# Designing an antibody Fv against a Streptomyces oxidase family protein

The target is a pyridoxamine 5'-phosphate oxidase family protein from an unclassified Streptomyces.

Target sequence: MRDRLYREKHVWLCTVRPDGSTHVTPVWFVFLKDSWWIGADGASVKVRNIEAFPRVSLALEDGRLPVVAEGEAVVHRGRFPERILDAFAAKYAWDASTPYRPDGERVLLEVPVRRWLLAGAAQ

Starting Fv, numbered sequentially along each chain: VH: EVQLVESGGGLVQPGGSLRLSCAASGFDFIYATLHWVRQAPGKGLEWVASISIVHRTTSYADSVKGRFTISADTSKNTAYLQMNSLRAEDTAVYYCAREKLRVSSSGILYYYFDYWGQGTLVTVSS VL: DIQMTQSPSSLSASVGDRVTITCRASQSIGNNLAWYQQKPGKAPKLLIYSASTLQSGVPSRFSGSRSGTDFTLTISSLQPEDFATYYCQQFDESTGIWTFGQGTKVEIK

Here is the predicted structure of the unmutated complex.
């Protein structure tokens, strides 16, 4: 499981919209110190959902060896931790502080794992 | 505090083997790229090998290809250089160095070594 | 492979002198060049990366510049602690190969 958290390129992030409907999108991530870290546009749907209701689920891509986690996301604004930026640079050759658009705000989502729902074994 | 501590140097005969270790601390080892750089007595710096730990990818200087193998053990936060078929010209101080990768806002990549160990001496002599 | 030609191989200078060290790349490398200082018996220390950006904690008397494939390290007013050997370094992303210049030893006159 830990090897997949470090090497796999995408995680599916599930958030809840204000009307109670679900939103699922694939995102880049790094895993450090029992937290998922995700760069996002501050105006994105996932950020708006999290700010209204912070409970999220995360699933890796392979359903035969499922890794599923739940937690409450924290939105970080301002200066990002250097160790997290270094991890994104190492994994993706990408500066997680770079805006997706010229006047956009970047935020950093932290999801400390509250529960591993599935840790590499099917139900 | 970032630290890199090399060990395993010593005297070895030509054709012999030696394994160097680089014990790392103060940073997230899995997301690091580590290098071996050597310096023969009275000479300049020569890059030897690199490993990107998360990607499990390696690169070698032509002078050592087929003889040296770089590896890492994430459970020990340690990189290794296995040196086989040693020659007199491999005599050097061997440094471990950490690569820093920065990405500019325009997507340009910058590479350099921000931390170095103290080095360990390898002497290949009969 | 990319060759780095560093000059001079050595120089003698006095405290207060302006010192200039040059590295030439055999082909275009953009700004992918770093400068290191090494004192006897010590590991190298990073001075400049990206051709002209000073590493944190490096005195402002050090500067780097680029003109085409020519890179220059300048010490505007040499201090006693600056007597050392200086190396340039580049990385070729296409091959994964790192190259150092041959070094420039700066000695007290």
């Amino acid at each position: 499981m830990r090897d997949r958290l470090y090497r796999e390129k995408h995680v599916w992030l599930c958030t809840v919209r204000p009307d109670g409907s679900t939103h699922v999108t694939p995102v880049w991530f790094v895993f450090l110190k029992d937290s998922w870290w995700i760069g996002a546009d501050g105006a994105s749907v996932k950020v708006r959902n999290i700010e209204a209701f912070p409970r999220v689920s995360l699933a890796l891509e392979d359903g035969r060896l499922p890794v599923v986690a739940e937690g409450e996301a924290v939105v970080h604004r301002g200066r990002f931790p250097e160790r997290i930026l270094d991890a994104f640079a190492a994994k993706y050759a990408w500066d997680a502080s770079t805006p997706y658009r010229p006047d956009g705000e970047r935020v950093l989502l932290e999801v400390p794992v509250r529960r591993w729902l599935l840790a590499g074994a099917a139900q | 505090e970032v630290q890199l501590v090399e060990s395993g140097g010593g005297l070895v005969q030509p054709g012999g083997s030696l394994r160097l270790s680089c014990a790392a601390s103060g940073f997230d080892f899995i997301y690091a790229t580590l290098h071996w750089v050597r310096q023969a007595p009275g000479k300049g710096l020569e890059w030897v090998a690199s490993i990107s730990i998360v990607h499990r990818t390696t690169s070698y200087a032509d002078s050592v290809k087929g003889r040296f193998t770089i590896s890492a053990d994430t459970s020990k936060n340690t990189a290794y250089l296995q040196m086989n078929s040693l020659r007199a010209e491999d005599t050097a101080v061997y440094y471990c160095a950490r690569e820093k990768l920065r990405v500019s806002s325009s997507g340009i990549l910058y590479y350099y070594f921000d931390y170095w160990g103290q080095g360990t001496l390898v002497t290949v002599s009969s | 492979d990319i060759q780095m030609t560093q000059s001079p191989s050595s120089l003698s200078a006095s405290v207060g002198d302006r010192v200039t060290i040059t590295c030439r790349a055999s082909q275009s490398i953009g700004n992918n060049l770093a400068w290191y200082q090494q004192k006897p018996g010590k590991a190298p220390k990073l001075l400049i990366y990206s051709a002209s950006t000073l590493q944190s904690g490096v005195p402002s008397r050090f500067s780097g510049s680029r003109s085409g494939t020519d890179f220059t390290l300048t010490i505007s007013s040499l201090q006693p602690e600056d007597f050392a050997t200086y190396y340039c370094q580049q990385f070729d992303e296409s091959t994964g190969i790192w190259t150092f210049g041959q070094g420039t030893k700066v000695e007290i006159k």

All the structures and binding outcomes here are computed predictions, and none comes from an experiment.

## CDR-H2 and the CDR-H3 loop

We begin by changing heavy isoleucine 53 to glutamine, and the design scores above the start. Ile53, in CDR-H2, only grazes target Arg7, whereas Gln53 hydrogen-bonds to it through its own backbone. Since the side chain does not make that bond, the benefit may be indirect: losing a branch so close to the main chain could let the loop settle. This design becomes the parent, the one we build on and compare against.

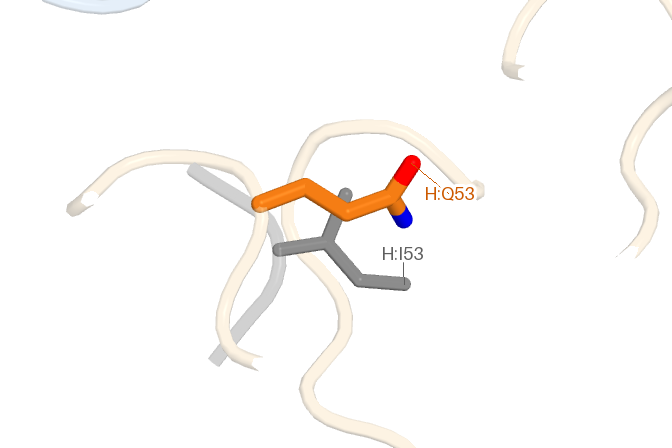
Heavy isoleucine 53 to glutamine, with the old side chain gray and the new one orange; target residues, blue in these close-ups, are too distant to appear here. The close-ups each come from a single predicted structure, whose polar contacts are dashed; some don't hold up in repeat predictions, and the text doesn't count them.

Next we take heavy leucine 109 to phenylalanine, in CDR-H3. The modelled interaction gets much weaker. Both side chains rest against target Ala93, but with phenylalanine the binding pose moves. A rigid ring probably cannot fit there without displacing the antibody, so we keep leucine.

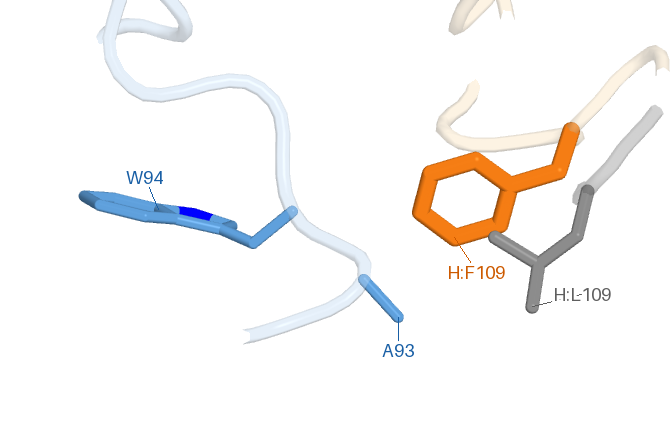
Heavy leucine 109 to phenylalanine, beside target Ala93 and Trp94.

Further along that loop, heavy phenylalanine 113 to leucine is predicted to be tolerated, with no real change. Neither residue makes lasting contact with the target, and the parent stays.

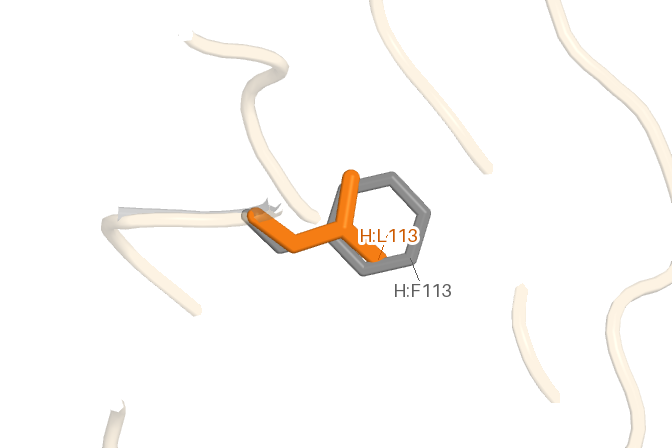
Heavy phenylalanine 113 to leucine, with no target residue near enough to draw.

The next trial combines heavy arginine 56 to serine with heavy leucine 109 to lysine. Together they are computed to be favorable. Arg56 forms a salt bridge with target Asp3, but it also lies against target Arg7, positive charge beside positive charge. Ser56 gives up the bridge and hydrogen-bonds to Arg7 instead. Meanwhile Lys109 only brushes target Ala93, and heavy Val103 gains contact with that alanine.

Relief of charge repulsion is a plausible explanation, though we cannot divide the credit between the mutations. Both go into the new parent.

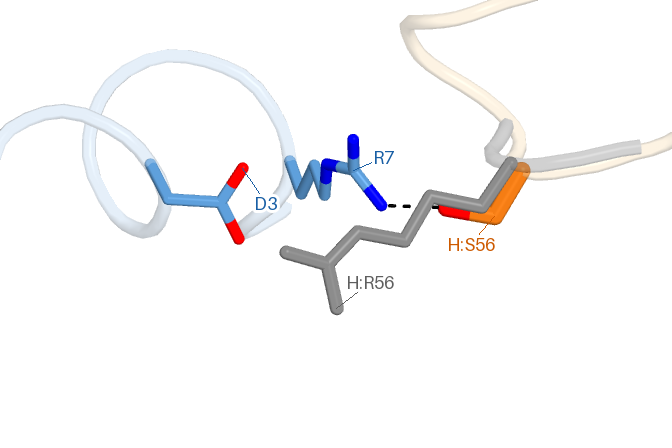
Heavy arginine 56 to serine, with target Asp3 and Arg7.

## Around the edges of the interface

Now we change heavy alanine 32 to serine, in CDR-H1, and heavy serine 106 to aspartate, in CDR-H3. This design is expected to be a stronger binder. Neither position touches the target consistently, before or after, so the differences lie elsewhere. The backbone of heavy Val54 gains a hydrogen bond to target Arg7, heavy His55 gains one to the backbone of target Lys91, and heavy Val103 loses its contact with target Ala93.

The mutations may adjust how the loops sit, but the contacts do not tell us how, or which mutation matters. We carry both forward.

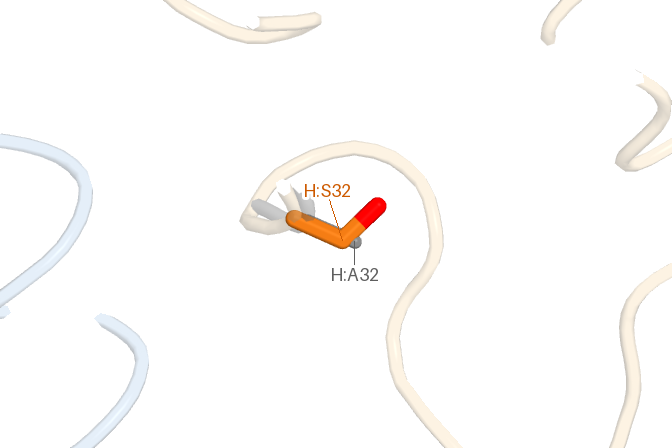
Heavy alanine 32 to serine, with no target residue in drawing range.

Heavy isoleucine 108 to serine scores level with the parent. This CDR-H3 position has no stable contact in either form, which may be why swapping a greasy side chain for a small polar one matters so little. We leave it as isoleucine.

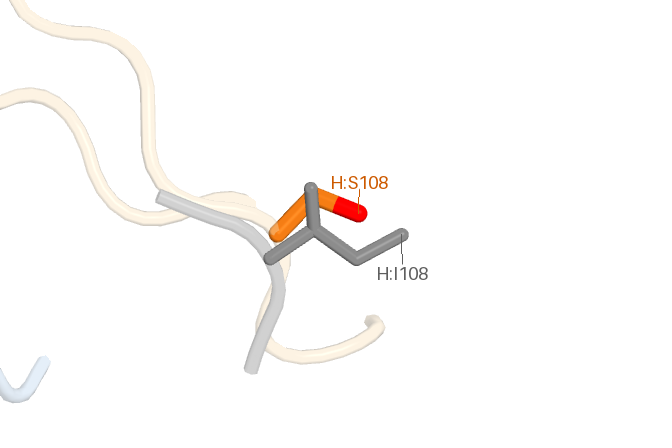
Heavy isoleucine 108 to serine, too far from the target for any of its residues to be shown.

Back in CDR-H2, heavy serine 56 to tryptophan leaves the modelled interaction about as strong as before. The hydrogen bond to target Arg7 goes. In exchange, the large ring lies against target Asp3 and Arg7, and heavy Val54 also leans on Arg7. So a small polar residue and a bulky aromatic do about equally well here. Both are uncharged, which fits the idea that the original arginine's charge was a liability. Serine stays.

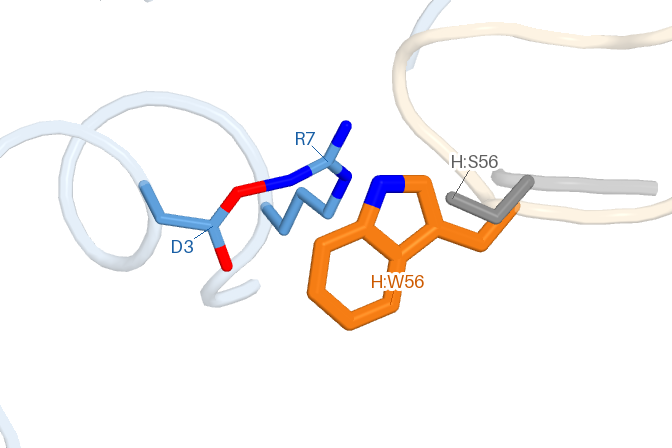
Heavy serine 56 to tryptophan, next to target Asp3 and Arg7.

We then pair heavy isoleucine 108 to serine with light glutamate 93 to serine, in CDR-L3. The combination is predicted to be tolerated, without an advantage. Neither site holds a steady contact, although heavy Val103 picks one up with target Asp95. Since the heavy mutation was neutral alone, the light one appears neutral too. Neither is adopted.

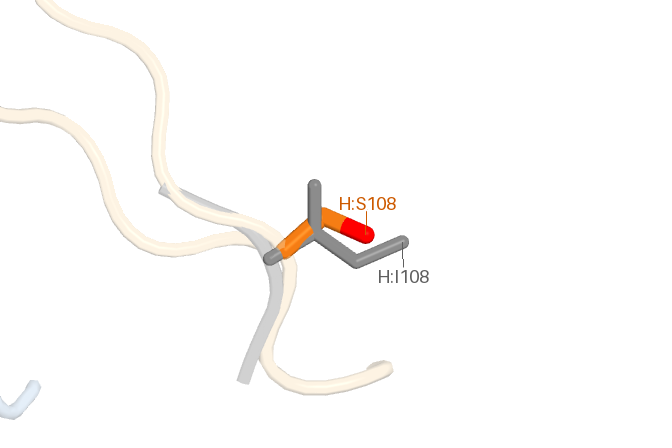
Heavy isoleucine 108 to serine, again without a target residue close enough to display.

## The patch around target Tyr6, Arg7 and Lys91

Here we change heavy tyrosine 31 to arginine and heavy serine 105 to leucine. The result scores far below the parent. Tyr31, in CDR-H1, normally nestles among target Tyr6, Val30, Leu32, Ala87 and Lys91 and hydrogen-bonds to the backbone of target Phe31. Ser105 merely skims target Thr98.

After the mutations, the complex cannot be placed reliably, so we have no new contacts to read. The likely culprit is arginine, a charge put into a largely nonpolar pocket beside a lysine, but this trial does not isolate it. We keep the parent.

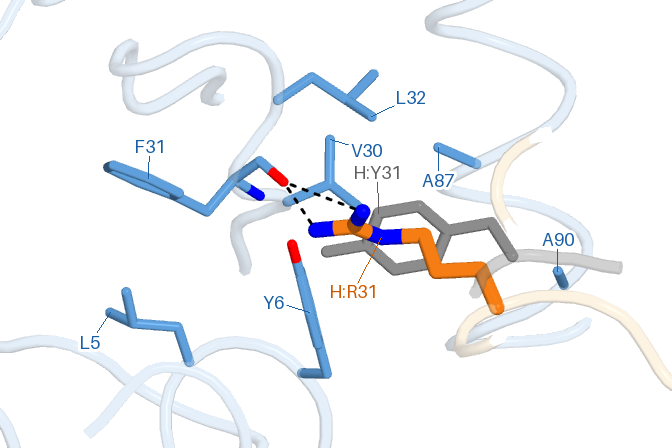
Heavy tyrosine 31 to arginine, among target Leu5, Tyr6, Val30, Phe31, Leu32, Ala87 and Ala90.

Heavy glutamine 53 to tyrosine is computed to be unfavorable. Locally it looks attractive: Tyr53 keeps the backbone bond to target Arg7, adds a hydrogen bond to target Asp3, and presses against target Tyr6 and Arg7. Heavy Val103 also regains target Ala93.

But look at what is lost. Heavy Val54 drops its bond to Arg7, heavy His55 drops its bond to the target Lys91 backbone, and heavy Leu101 leaves target Ala89. The ring seems to win its own contacts at its neighbors' expense, and glutamine remains.

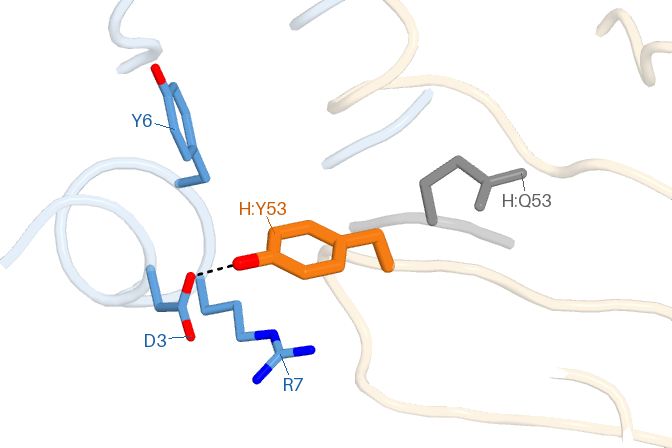
Heavy glutamine 53 to tyrosine, with target Asp3, Tyr6 and Arg7.

## The target's Ala89 to Ala93 stretch

With heavy histidine 55 to phenylalanine and heavy leucine 101 to alanine, the design is expected to be a much weaker binder. His55 hydrogen-bonds to the backbone of target Ala90 and Lys91. Phe55 still lies against Lys91, but its ring has no nitrogen to make those bonds. In CDR-H3, Leu101 covers target Ala89 and Ala93, while the short Ala101 hardly reaches Ala89. Either loss could account for the drop, and we discard both mutations.

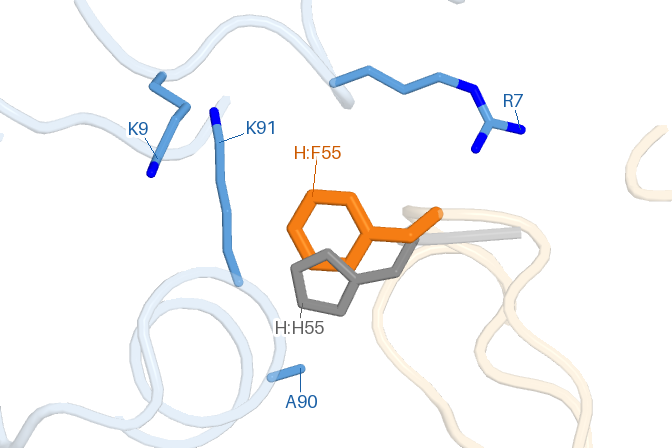
Heavy histidine 55 to phenylalanine, near target Arg7, Lys9, Ala90 and Lys91.

We next try heavy leucine 101 to phenylalanine with heavy serine 105 to leucine. This pair is predicted to be damaging. Phe101 still covers target Ala89 and Ala93, Leu105 makes fuller contact with target Thr98, and heavy Val54 meets target Tyr6. However, heavy Val103 comes off target Trp94 and heavy Lys109 off Ala93. The extra bulk may push CDR-H3 out of place, though we cannot say which mutation is responsible. The parent is unchanged.

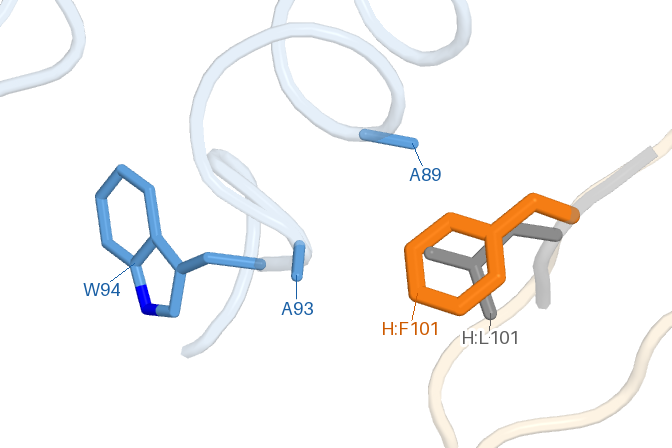
Heavy leucine 101 to phenylalanine, facing target Ala89, Ala93 and Trp94.

## The loops facing target Tyr6 and Arg7

Heavy glutamine 53 to leucine scores on a par with the parent. Leu53 keeps the backbone hydrogen bond to target Arg7, so glutamine's amide appears dispensable. Shape offers a better account of this position: glutamine and leucine avoid both isoleucine's branch next to the backbone and tyrosine's large ring. We stay with glutamine.

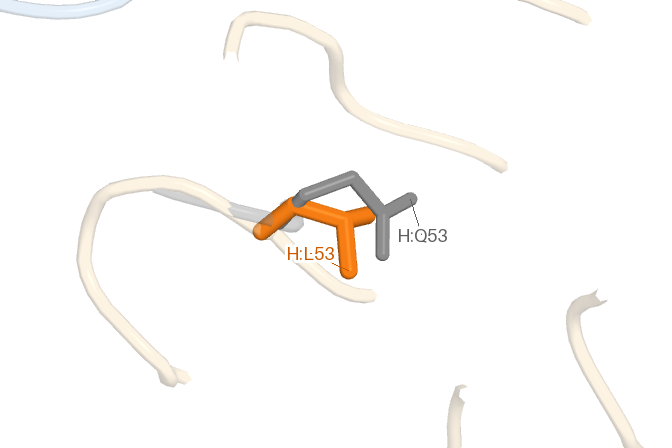
Heavy glutamine 53 to leucine, with no target residue lying close enough to include.

In CDR-H1, we change heavy isoleucine 30 to leucine and heavy tyrosine 31 to phenylalanine, and the modelled interaction gets weaker. Leu30 keeps target Tyr6 and adds target Arg2. Phe31 fills the same pocket as tyrosine but, lacking the hydroxyl, cannot bond to the target backbone.

Heavy Val103 regains target Ala93, yet the bonds from heavy Val54 to target Arg7 and heavy His55 to target Lys91 disappear, as does heavy Leu101's contact with target Ala89. The hydroxyl may help hold the whole interface in register, although Leu30 could share the blame. Neither mutation is kept.

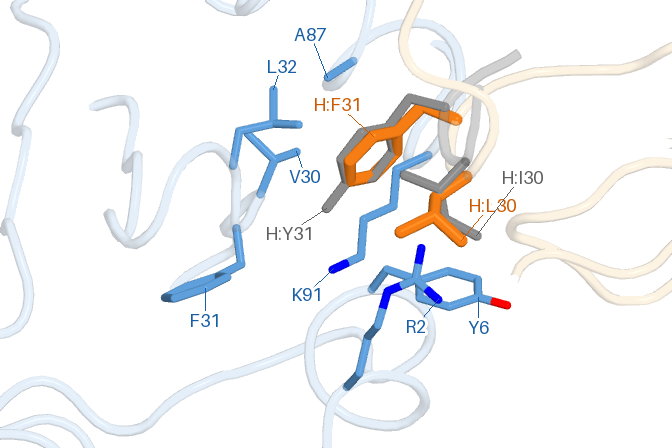
Heavy tyrosine 31 to phenylalanine and isoleucine 30 to leucine, with target Arg2, Tyr6, Val30, Phe31, Leu32, Ala87 and Lys91.

## The whole interface

The best design comes from the fifth trial. Its heavy chain carries alanine 32 to serine, isoleucine 53 to glutamine, arginine 56 to serine, serine 106 to aspartate and leucine 109 to lysine. It is expected to be a much stronger binder than the start, and its interface is modelled with confidence.

Its sequence: VH: EVQLVESGGGLVQPGGSLRLSCAASGFDFIYSTLHWVRQAPGKGLEWVASISQVHSTTSYADSVKGRFTISADTSKNTAYLQMNSLRAEDTAVYYCAREKLRVSSDGIKYYYFDYWGQGTLVTVSS VL: DIQMTQSPSSLSASVGDRVTITCRASQSIGNNLAWYQQKPGKAPKLLIYSASTLQSGVPSRFSGSRSGTDFTLTISSLQPEDFATYYCQQFDESTGIWTFGQGTKVEIK

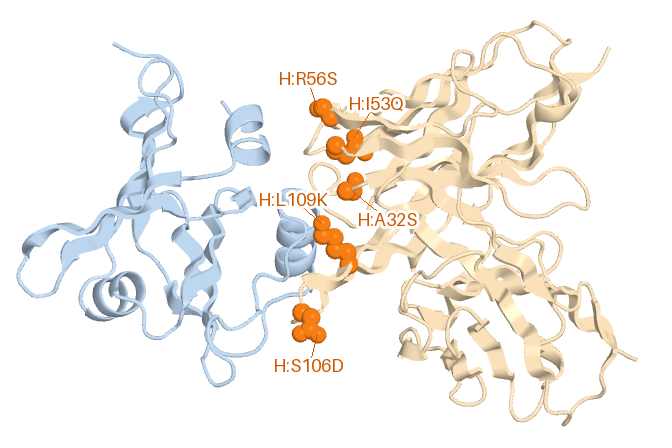
The final complex, with the target pale blue, the binder pale orange and the side chains that differ from the start as orange spheres.

So what does this target want? The predictions favor an interface carried by the heavy chain, with Tyr31 filling the pocket between target Tyr6, Leu32 and Lys91 and bonding to the target backbone. Heavy Ile30 sits alongside on Tyr6. In CDR-H2, they favor glutamine or leucine at 53, an uncharged residue at 56, and the hydrogen-bonding His55, with the backbone of 53 and 54 engaging target Arg7.

In CDR-H3, they favor moderate bulk: Leu101 on target Ala89 and Ala93, Val103 on target Trp94, and a flexible Lys109 on Ala93. Salt bridges, never tested by mutation, join heavy Asp28 to target Arg83 and heavy Lys100 to target Glu82 and Asp86.

The predictions argue against aromatic rings at heavy 53 and 109 and, less certainly, against positive charge at heavy 31 or 56, replacing heavy Leu101, or removing the polar groups of heavy Tyr31 and His55. Above all, they favor new contacts only where the neighboring ones survive.